# Nanobody mutants against a NifU C-terminal domain protein

The target was the NIF system FeS cluster assembly NifU C-terminal domain-containing protein from a Planctomycetota bacterium.

Target sequence: MTTPPDDSHIRRIQVLCDEVVAPLFDLETSRLRVVAIDGPVAQVRLEGACAGCANSNRLLFAEIEALLKYHQDSVEYLEVVP

Starting nanobody (numbered sequentially, not by an antibody scheme): QVQLVESGGGLVQAGGSLRLSCAASGRTSSIFIMGWFRQAPGKERDIVAAINVRNGGTYYADSVKGRFTISRDNAKNTVYLQMNSLKPEDTAVYYCNALSGDYLTDPYGGSWGQGTQVTVSS

Modelled complex:
């Protein structure tokens, strides 16, 4: 193991957000940042030019959750953090 | 709920082409993503390609970029996967998947097809 488990898990989920979620949800002017992972919950935040309005968009995050559940087994829920 | 009917799988020689189809029926009005996954024996299930049916955004795995194209016909609630320049490494069961807005009240409201075998011989 070249990295701690928590760091590598965050990096894997961050790669999915950057490479899969962002193009599918047209997040090119914002970045979905994975802040922390606690069991099946990833704490996330959209950062960037239009992120403020999007962080309160529960439909958007529910759709992102659905996509993540199909792509991998460990993260099931998103929690938007300040 | 949403029902998915897949077609187009089969046996093909390396360098050949196949076109997979996945037709959705039932509660299709809230579908927002459709896509394809594949699983080879002894390997993890991997996303192959996906399309956001609302905005047309697409995603392709690096291993298929330039060779596979996902497209959709919203009037028919159908997505297609055009697979060109096939390699033996593409051999897998391909699964269609659809995510719908009904999912927001049912966390397992996403739907899967039965899978279709694609075998690429050398």
């Amino acid at each position: 193991m070249t990295t701690p488990p928590d760091d590598s898990h965050i990096r894997r989920i961050q790669v999915l957000c950057d490479e899969v979620v962002a193009p599918l949800f047209d997040l090119e002017t914002s970045r979905l940042r994975v802040v922390a992972i606690d069991g099946p919950v990833a704490q996330v935040r959209l950062e960037g030019a239009c992120a403020g309005c999007a962080n309160s968009n529960r439909l958007l995050f529910a759709e992102i959750e659905a996509l993540l559940k199909y792509h991998q087994d460990s993260v099931e829920y998103l929690e938007v953090v300040p | 709920q949403v029902q998915l009917v897949e077609s187009g799988g089969g046996l093909v020689q390396a360098g050949g082409s196949l076109r997979l189809s996945c037709a959705a029926s039932g509660r299709t009005s809230s579908i927002f993503i459709m896509g394809w996954f594949r699983q080879a024996p002894g390997k993890e299930r991997d996303i192959v390609a996906a399309i956001n049916v609302r905005n047309g955004g697409t995603y392709y795995a690096d291993s298929v970029k330039g060779r596979f194209t996902i497209s959709r016909d919203n009037a028919k609630n159908t997505v297609y996967l055009q697979m060109n320049s096939l390699k033996p490494e593409d051999t897998a069961v391909y699964y269609c998947n659809a995510l719908s807005g009904d999912y927001l009240t049912d966390p397992y409201g996403g739907s899967w097809g039965q899978g279709t075998q694609v075998t690429v011989s050398s």

All structures and binding changes were predicted computationally rather than measured.

## Mutant 1

Mutating the binder from F to Y at position 32 (CDR1), R to F at 54 (CDR2) and Y to T at 103 (CDR3) likely disfavored complex formation. The reference, meaning the best design so far, remained the starting nanobody. Neither could be placed reliably on the target, so contacts offered no explanation.

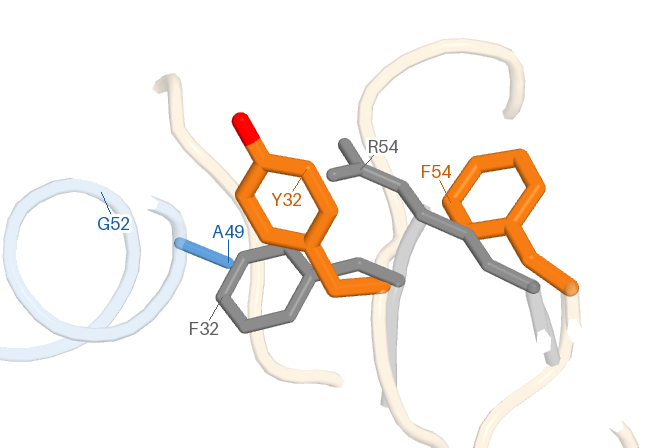
F to Y at 32 and R to F at 54 near target A49 and G52, with old side chains (gray) overlaid on new (orange) and target residues in blue. Each close-up shows one of several predicted models, with close polar atoms joined by dashes; the description keeps to bonds found in a majority of the models.

## Mutant 2

Carrying I to M at position 33 (CDR1) and N to G at 97 (CDR3), the binder was predicted to bind worse than the reference. One side chain became more flexible and the other vanished, and the binding mode stayed uncertain.

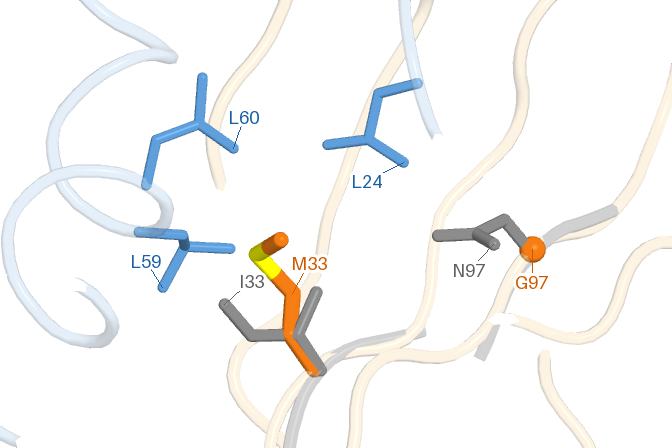
I to M at 33 and N to G at 97, overlaid near target L24, L59 and L60.

## Mutant 3

For I to D at position 33, with G to I at 101 and P to R at 107 in CDR3, the computed consequence was poorer binding than the reference. Adding two charges and a branched side chain produced no dependable pose.

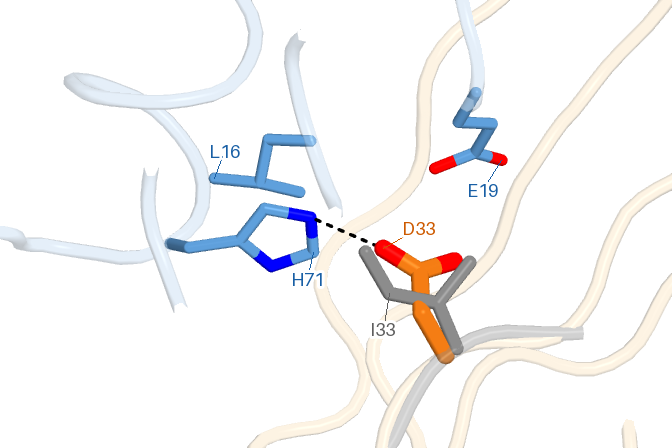
I to D at 33, overlaid near target L16, E19 and H71.

## Mutant 4

With R to F at position 54, plus L to S at 99 and S to R at 111 in CDR3, predicted affinity came out behind the reference. CDR2 lost a charge and CDR3 grew more polar, but the interface remained unresolved.

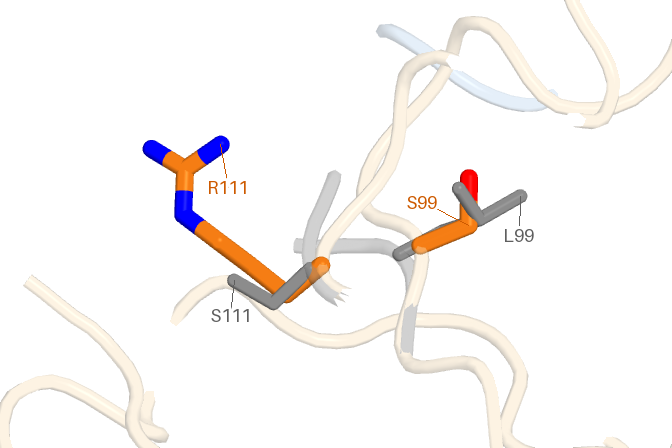
Overlay of L to S at 99 and S to R at 111, with no target residue close enough to draw.

## Mutant 5

What F to N at position 32 and G to N at 57 (CDR2) did to modelled binding, relative to the reference, was reduce it. Neither new amide could be assigned a partner on the target.

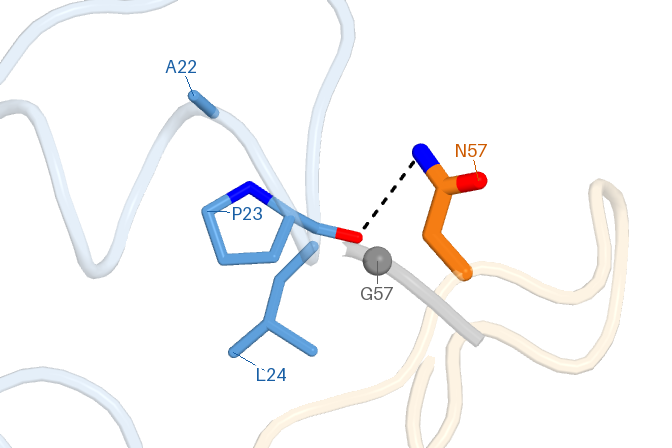
G to N at 57 near target A22, P23 and L24.

## Mutant 6

Applied to the reference, F to Y at position 32, R to Y at 54 and G to Y at 110 (CDR3) were predicted to be detrimental to binding. Tyrosine is common in antibody interfaces, but three more did not settle this one.

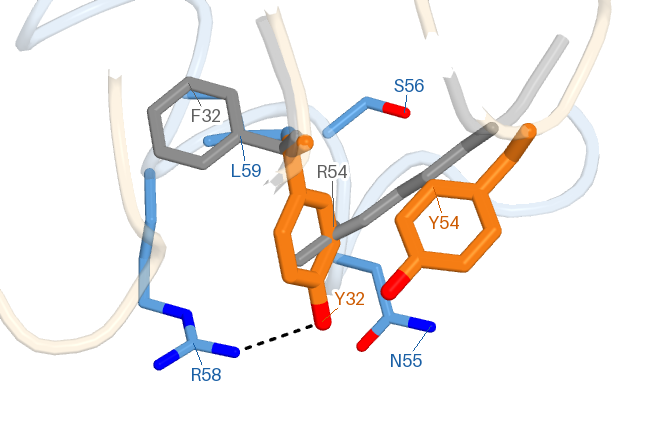
F to Y at 32 and R to Y at 54, overlaid near target N55, S56, R58 and L59.

## Mutant 7

L to I at position 99 and G to E at 110 likely made complex formation less favorable than for the reference. CDR3 gained β-branching and a negative charge, with no trustworthy contacts to interpret.

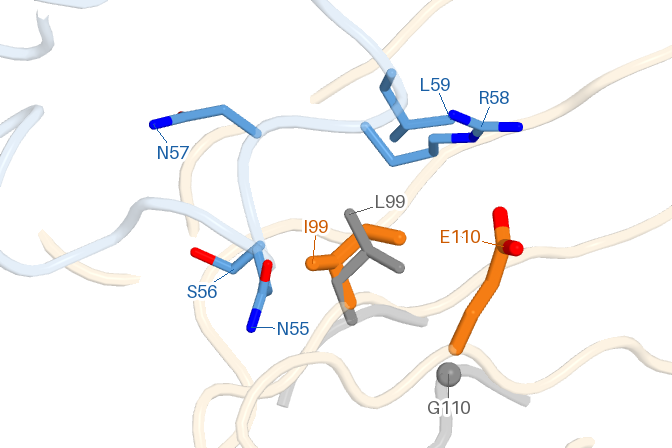
L to I at 99 and G to E at 110, overlaid near target N55 through L59.

## Mutant 8

Carrying N to L at position 52 (CDR2), Y to M at 103 and P to D at 107, the binder was expected to bind worse than the reference. It gave up an amide, an aromatic ring and a rigid proline, and its placement remained doubtful.

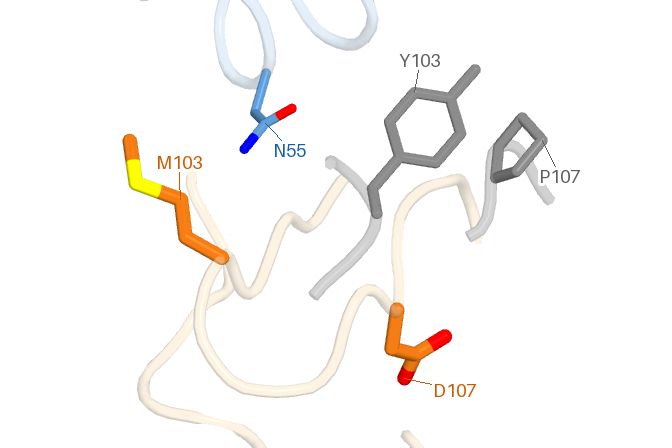
Y to M at 103 and P to D at 107, overlaid near target N55.

## Mutant 9

For F to Y at position 32 and Y to E at 103, the prediction was that binding worsened against the reference. The added hydroxyl and carboxylate left the complex poorly defined.

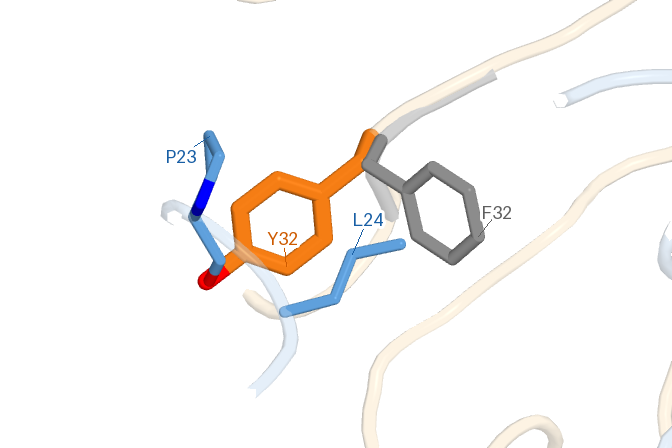
F to Y at 32, overlaid near target P23 and L24.

## Mutant 10

With A to R at position 50 (CDR2) and Y to R at 103, computed affinity fell behind the reference. Two long cationic side chains yielded no convincing pose, and the starting nanobody was retained.

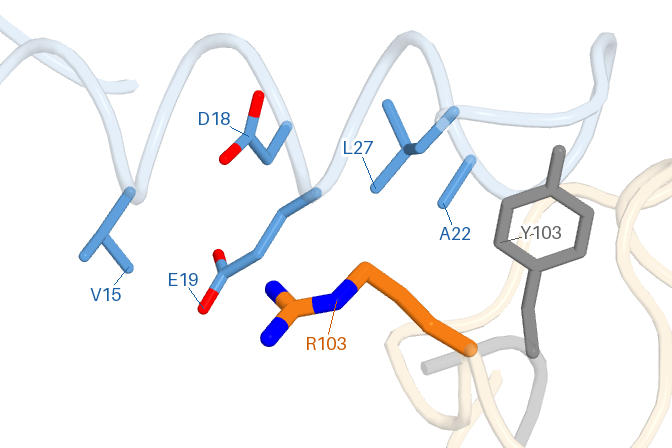
Y to R at 103, overlaid near target V15, D18, E19, A22 and L27.

## Mutant 11

What N to S at position 97 and G to D at 109, both in CDR3, did to predicted binding was improve it greatly. Both mutations were carried forward in a new reference.

The binder now had a defined pose against the target's helices. Binder N52 and N55 hydrogen-bonded to the backbone of target L24, and binder R54 formed a salt bridge with target E63. Binder I33 lay against target L24 and F25, and binder L99 against target L67 and Y70.

The mutated residues themselves explained little: S97 had no consistent target contact, and D109 only grazed target Y70. They may have acted through the shape of CDR3, but neither was tested alone.

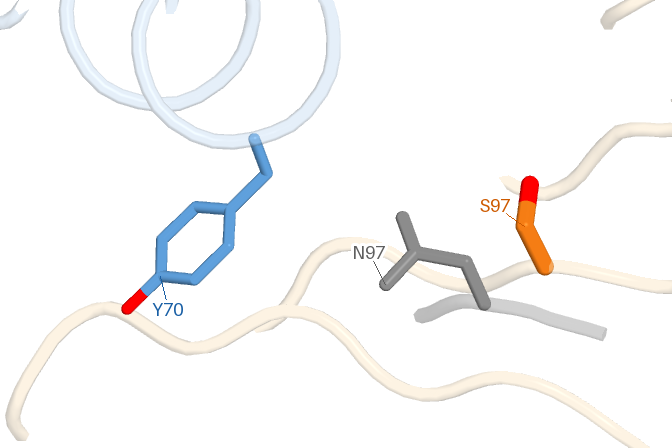
N to S at 97 near target Y70.

## Mutant 12

Applied to this reference, N to V at position 55 (CDR2), L to Q at 99 and D to N at 109 were predicted to be highly detrimental to binding. The pose became uncertain. Valine's side chain cannot replace the hydrogen bond from binder N55 to target L24, and glutamine probably suited target L67 and Y70 less than nonpolar leucine had. Binder D109 had made only marginal contact.

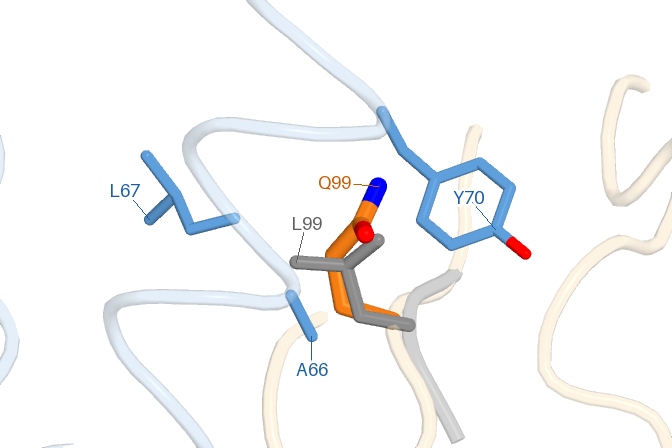
L to Q at 99, overlaid on the reference pose near target A66, L67 and Y70.

## Mutant 13

G to D at position 57 and L to F at 99 likely disfavored complex formation strongly relative to the reference. No reliable binding mode remained. Binder G57 had skimmed target P23 and L24, a nonpolar spot that may not accommodate a carboxylate. Phenylalanine may also have been too bulky for leucine's place against target L67 and Y70.

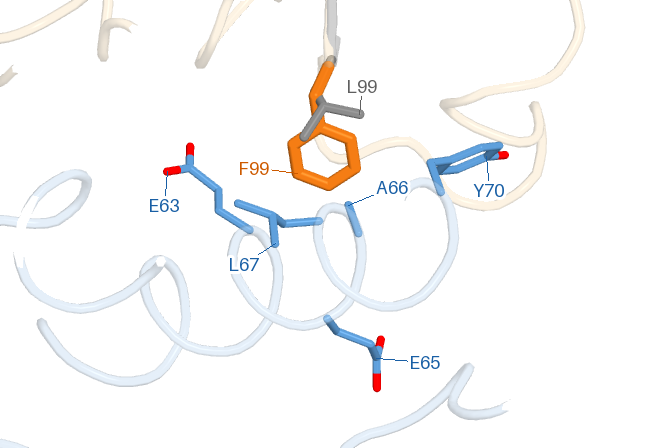
L to F at 99, overlaid on the reference pose near target E63, A66, L67 and Y70.

## Mutant 14

Carrying A to R at position 50, N to H at 52 and R to H at 54, the binder was predicted to bind far worse than the reference. It could no longer be positioned with confidence. Binder A50 and N52 had both rested on target L24, where larger side chains plausibly caused crowding and disturbed the backbone hydrogen bond. Histidine, shorter than arginine and mostly neutral, was also unlikely to preserve the salt bridge to target E63.

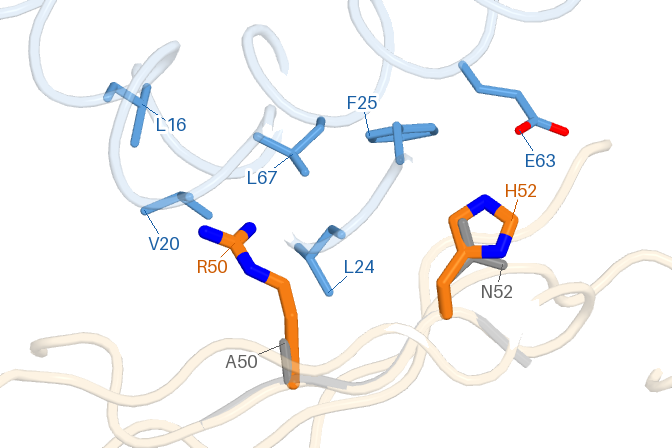
A to R at 50 and N to H at 52, overlaid on the reference pose near target V20, L24, F25 and E63.

## Mutant 15

For I to F at position 33, Y to N at 59 (CDR2) and L to Y at 99, the modelled consequence was much weaker binding than the reference. The interface lost its definition. Aromatic rings may have overfilled the spaces beside target L24 and F25 and beside target L67 and Y70. Asparagine probably could not cover target E19, V20 and L24 as binder Y59 had.

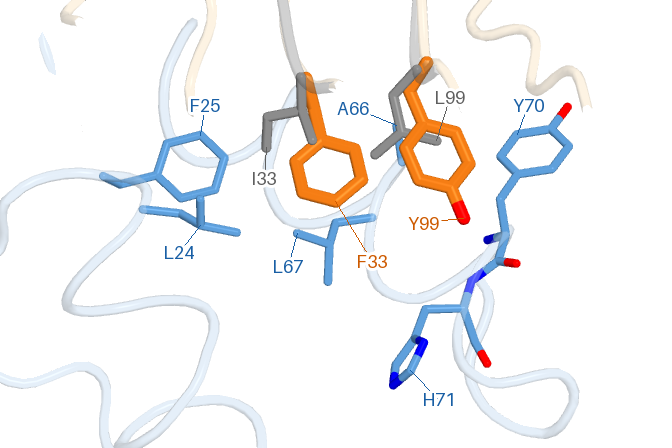
L to Y at 99 and I to F at 33, overlaid on the reference pose near target L24, F25, L67 and Y70.

## Mutant 16

With A to V at position 50, T to Y at 58 (CDR2) and Y to F at 103, predicted affinity came out ahead of the reference. All three mutations were carried into the new reference.

Binder V50 kept alanine's contact with target L24, perhaps filling the space better. Binder Y58, like the threonine before it, only brushed target P23 and L24. Without its hydroxyl, the ring at 103 moved from target R58 and A62 to target L59, a natural partner for phenylalanine. Elsewhere, binder S97 gained contact with target H71 and binder L99 with target A66, while binder Y59 left target L24. No single mutation could be credited.

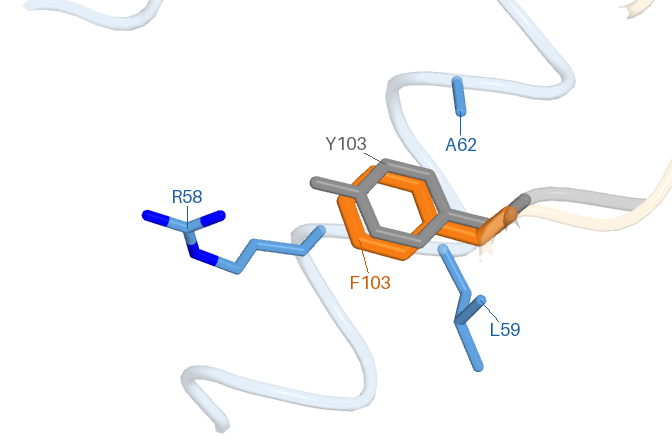
Y to F at 103 near target R58, L59 and A62.

## Mutant 17

What V to A at position 50, D to A at 109 and G to I at 110 did to computed binding, relative to the reference, was reduce it sharply.

Binder A50 still met target L24, but position 109 lost its faint contact with target Y70. Binder I110 leaned on that tyrosine, which glycine had hardly reached. Binder L99 also gained contact with it, and binder Y59 regained target L24. However, binder F37 and S97 both lost target H71, and binder N55 lost its hydrogen bond to target L24. The added nonpolar contacts apparently did not make up for these losses.

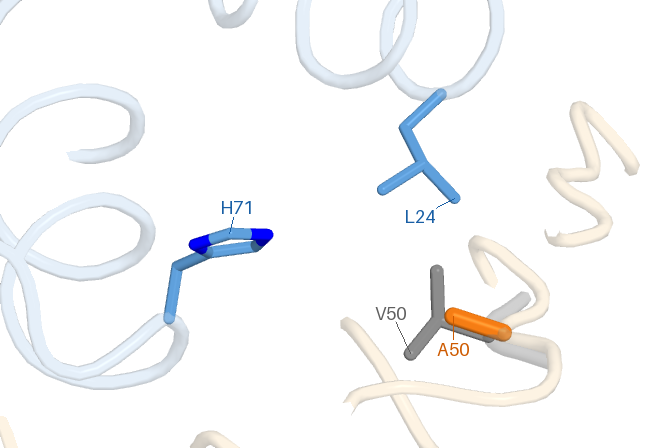
V to A at 50 near target L24 and H71.

## Mutant 18

Applied to the reference, Y to T at position 58, S to N at 97 and L to I at 99 were predicted to be detrimental to binding, and were not kept.

Binder T58 stayed at the fringe of target P23 and L24. Binder N97 hydrogen-bonded to target H71, where serine had simply rested. Binder I99 kept leucine's contacts with target A66, L67 and H71 and added Y70. Yet binder I33 lost target F25, and binder W112 lost target H71, suggesting that local gains came at the expense of the wider fit.

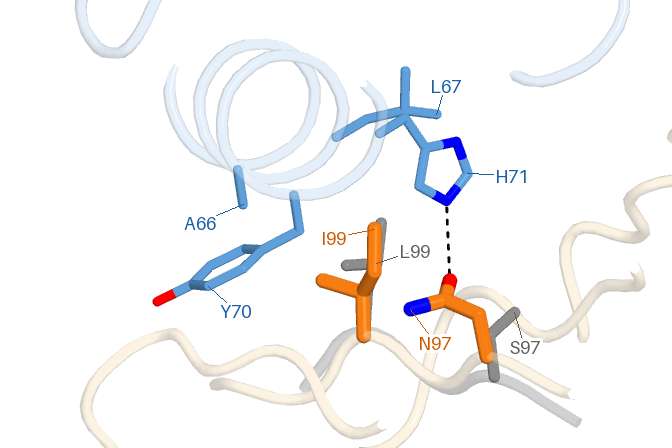
L to I at 99 and S to N at 97 near target A66, L67, Y70 and H71.

## Overall design and target preferences

Mutant 16 was the best design, with far better predicted binding than the start and a moderately confident interface. It carried A to V at position 50, T to Y at 58, N to S at 97, Y to F at 103 and G to D at 109.

Final sequence: QVQLVESGGGLVQAGGSLRLSCAASGRTSSIFIMGWFRQAPGKERDIVAVINVRNGGYYYADSVKGRFTISRDNAKNTVYLQMNSLKPEDTAVYYCSALSGDFLTDPYDGSWGQGTQVTVSS

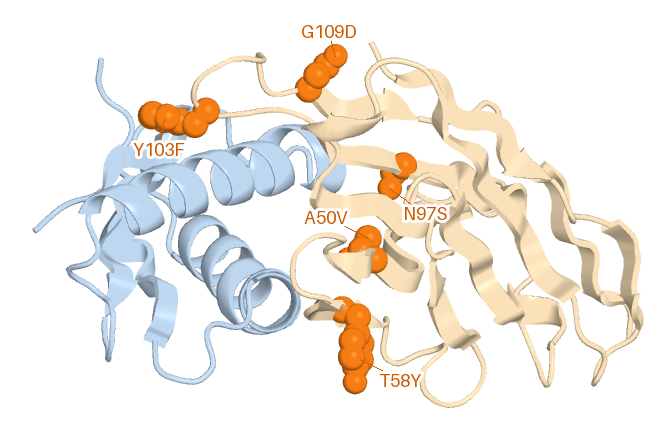
The final complex, with the target pale blue, the binder pale orange and side chains differing from the start as orange spheres.

The predictions favored a binder covering two largely nonpolar helical stretches. On the first, aliphatic binder V50 and I33 met target L24 and F25, and aromatic binder Y59 covered target E19 and V20. The amides of binder N52 and N55 held the backbone of target L24.

On the second, the favored arrangement paired cationic binder R54 and aromatic F32 with target E63, and binder F103 with target L59. Binder L99 fitted against target A66, L67 and H71. Binder Y108 lay along target A62, E63 and A66 and made a backbone hydrogen bond with target Y70. The binder's small S97 and framework aromatics F37 and W112 surrounded target H71.

The predictions favored keeping binder S97 and D109 together, despite their modest contacts. They disfavored combinations that replaced binder I33, L99, N52, R54 or N55, put arginine at 50, or added a side chain at 57 or 110. Because every mutant carried several mutations, these preferences for individual positions remained inferences.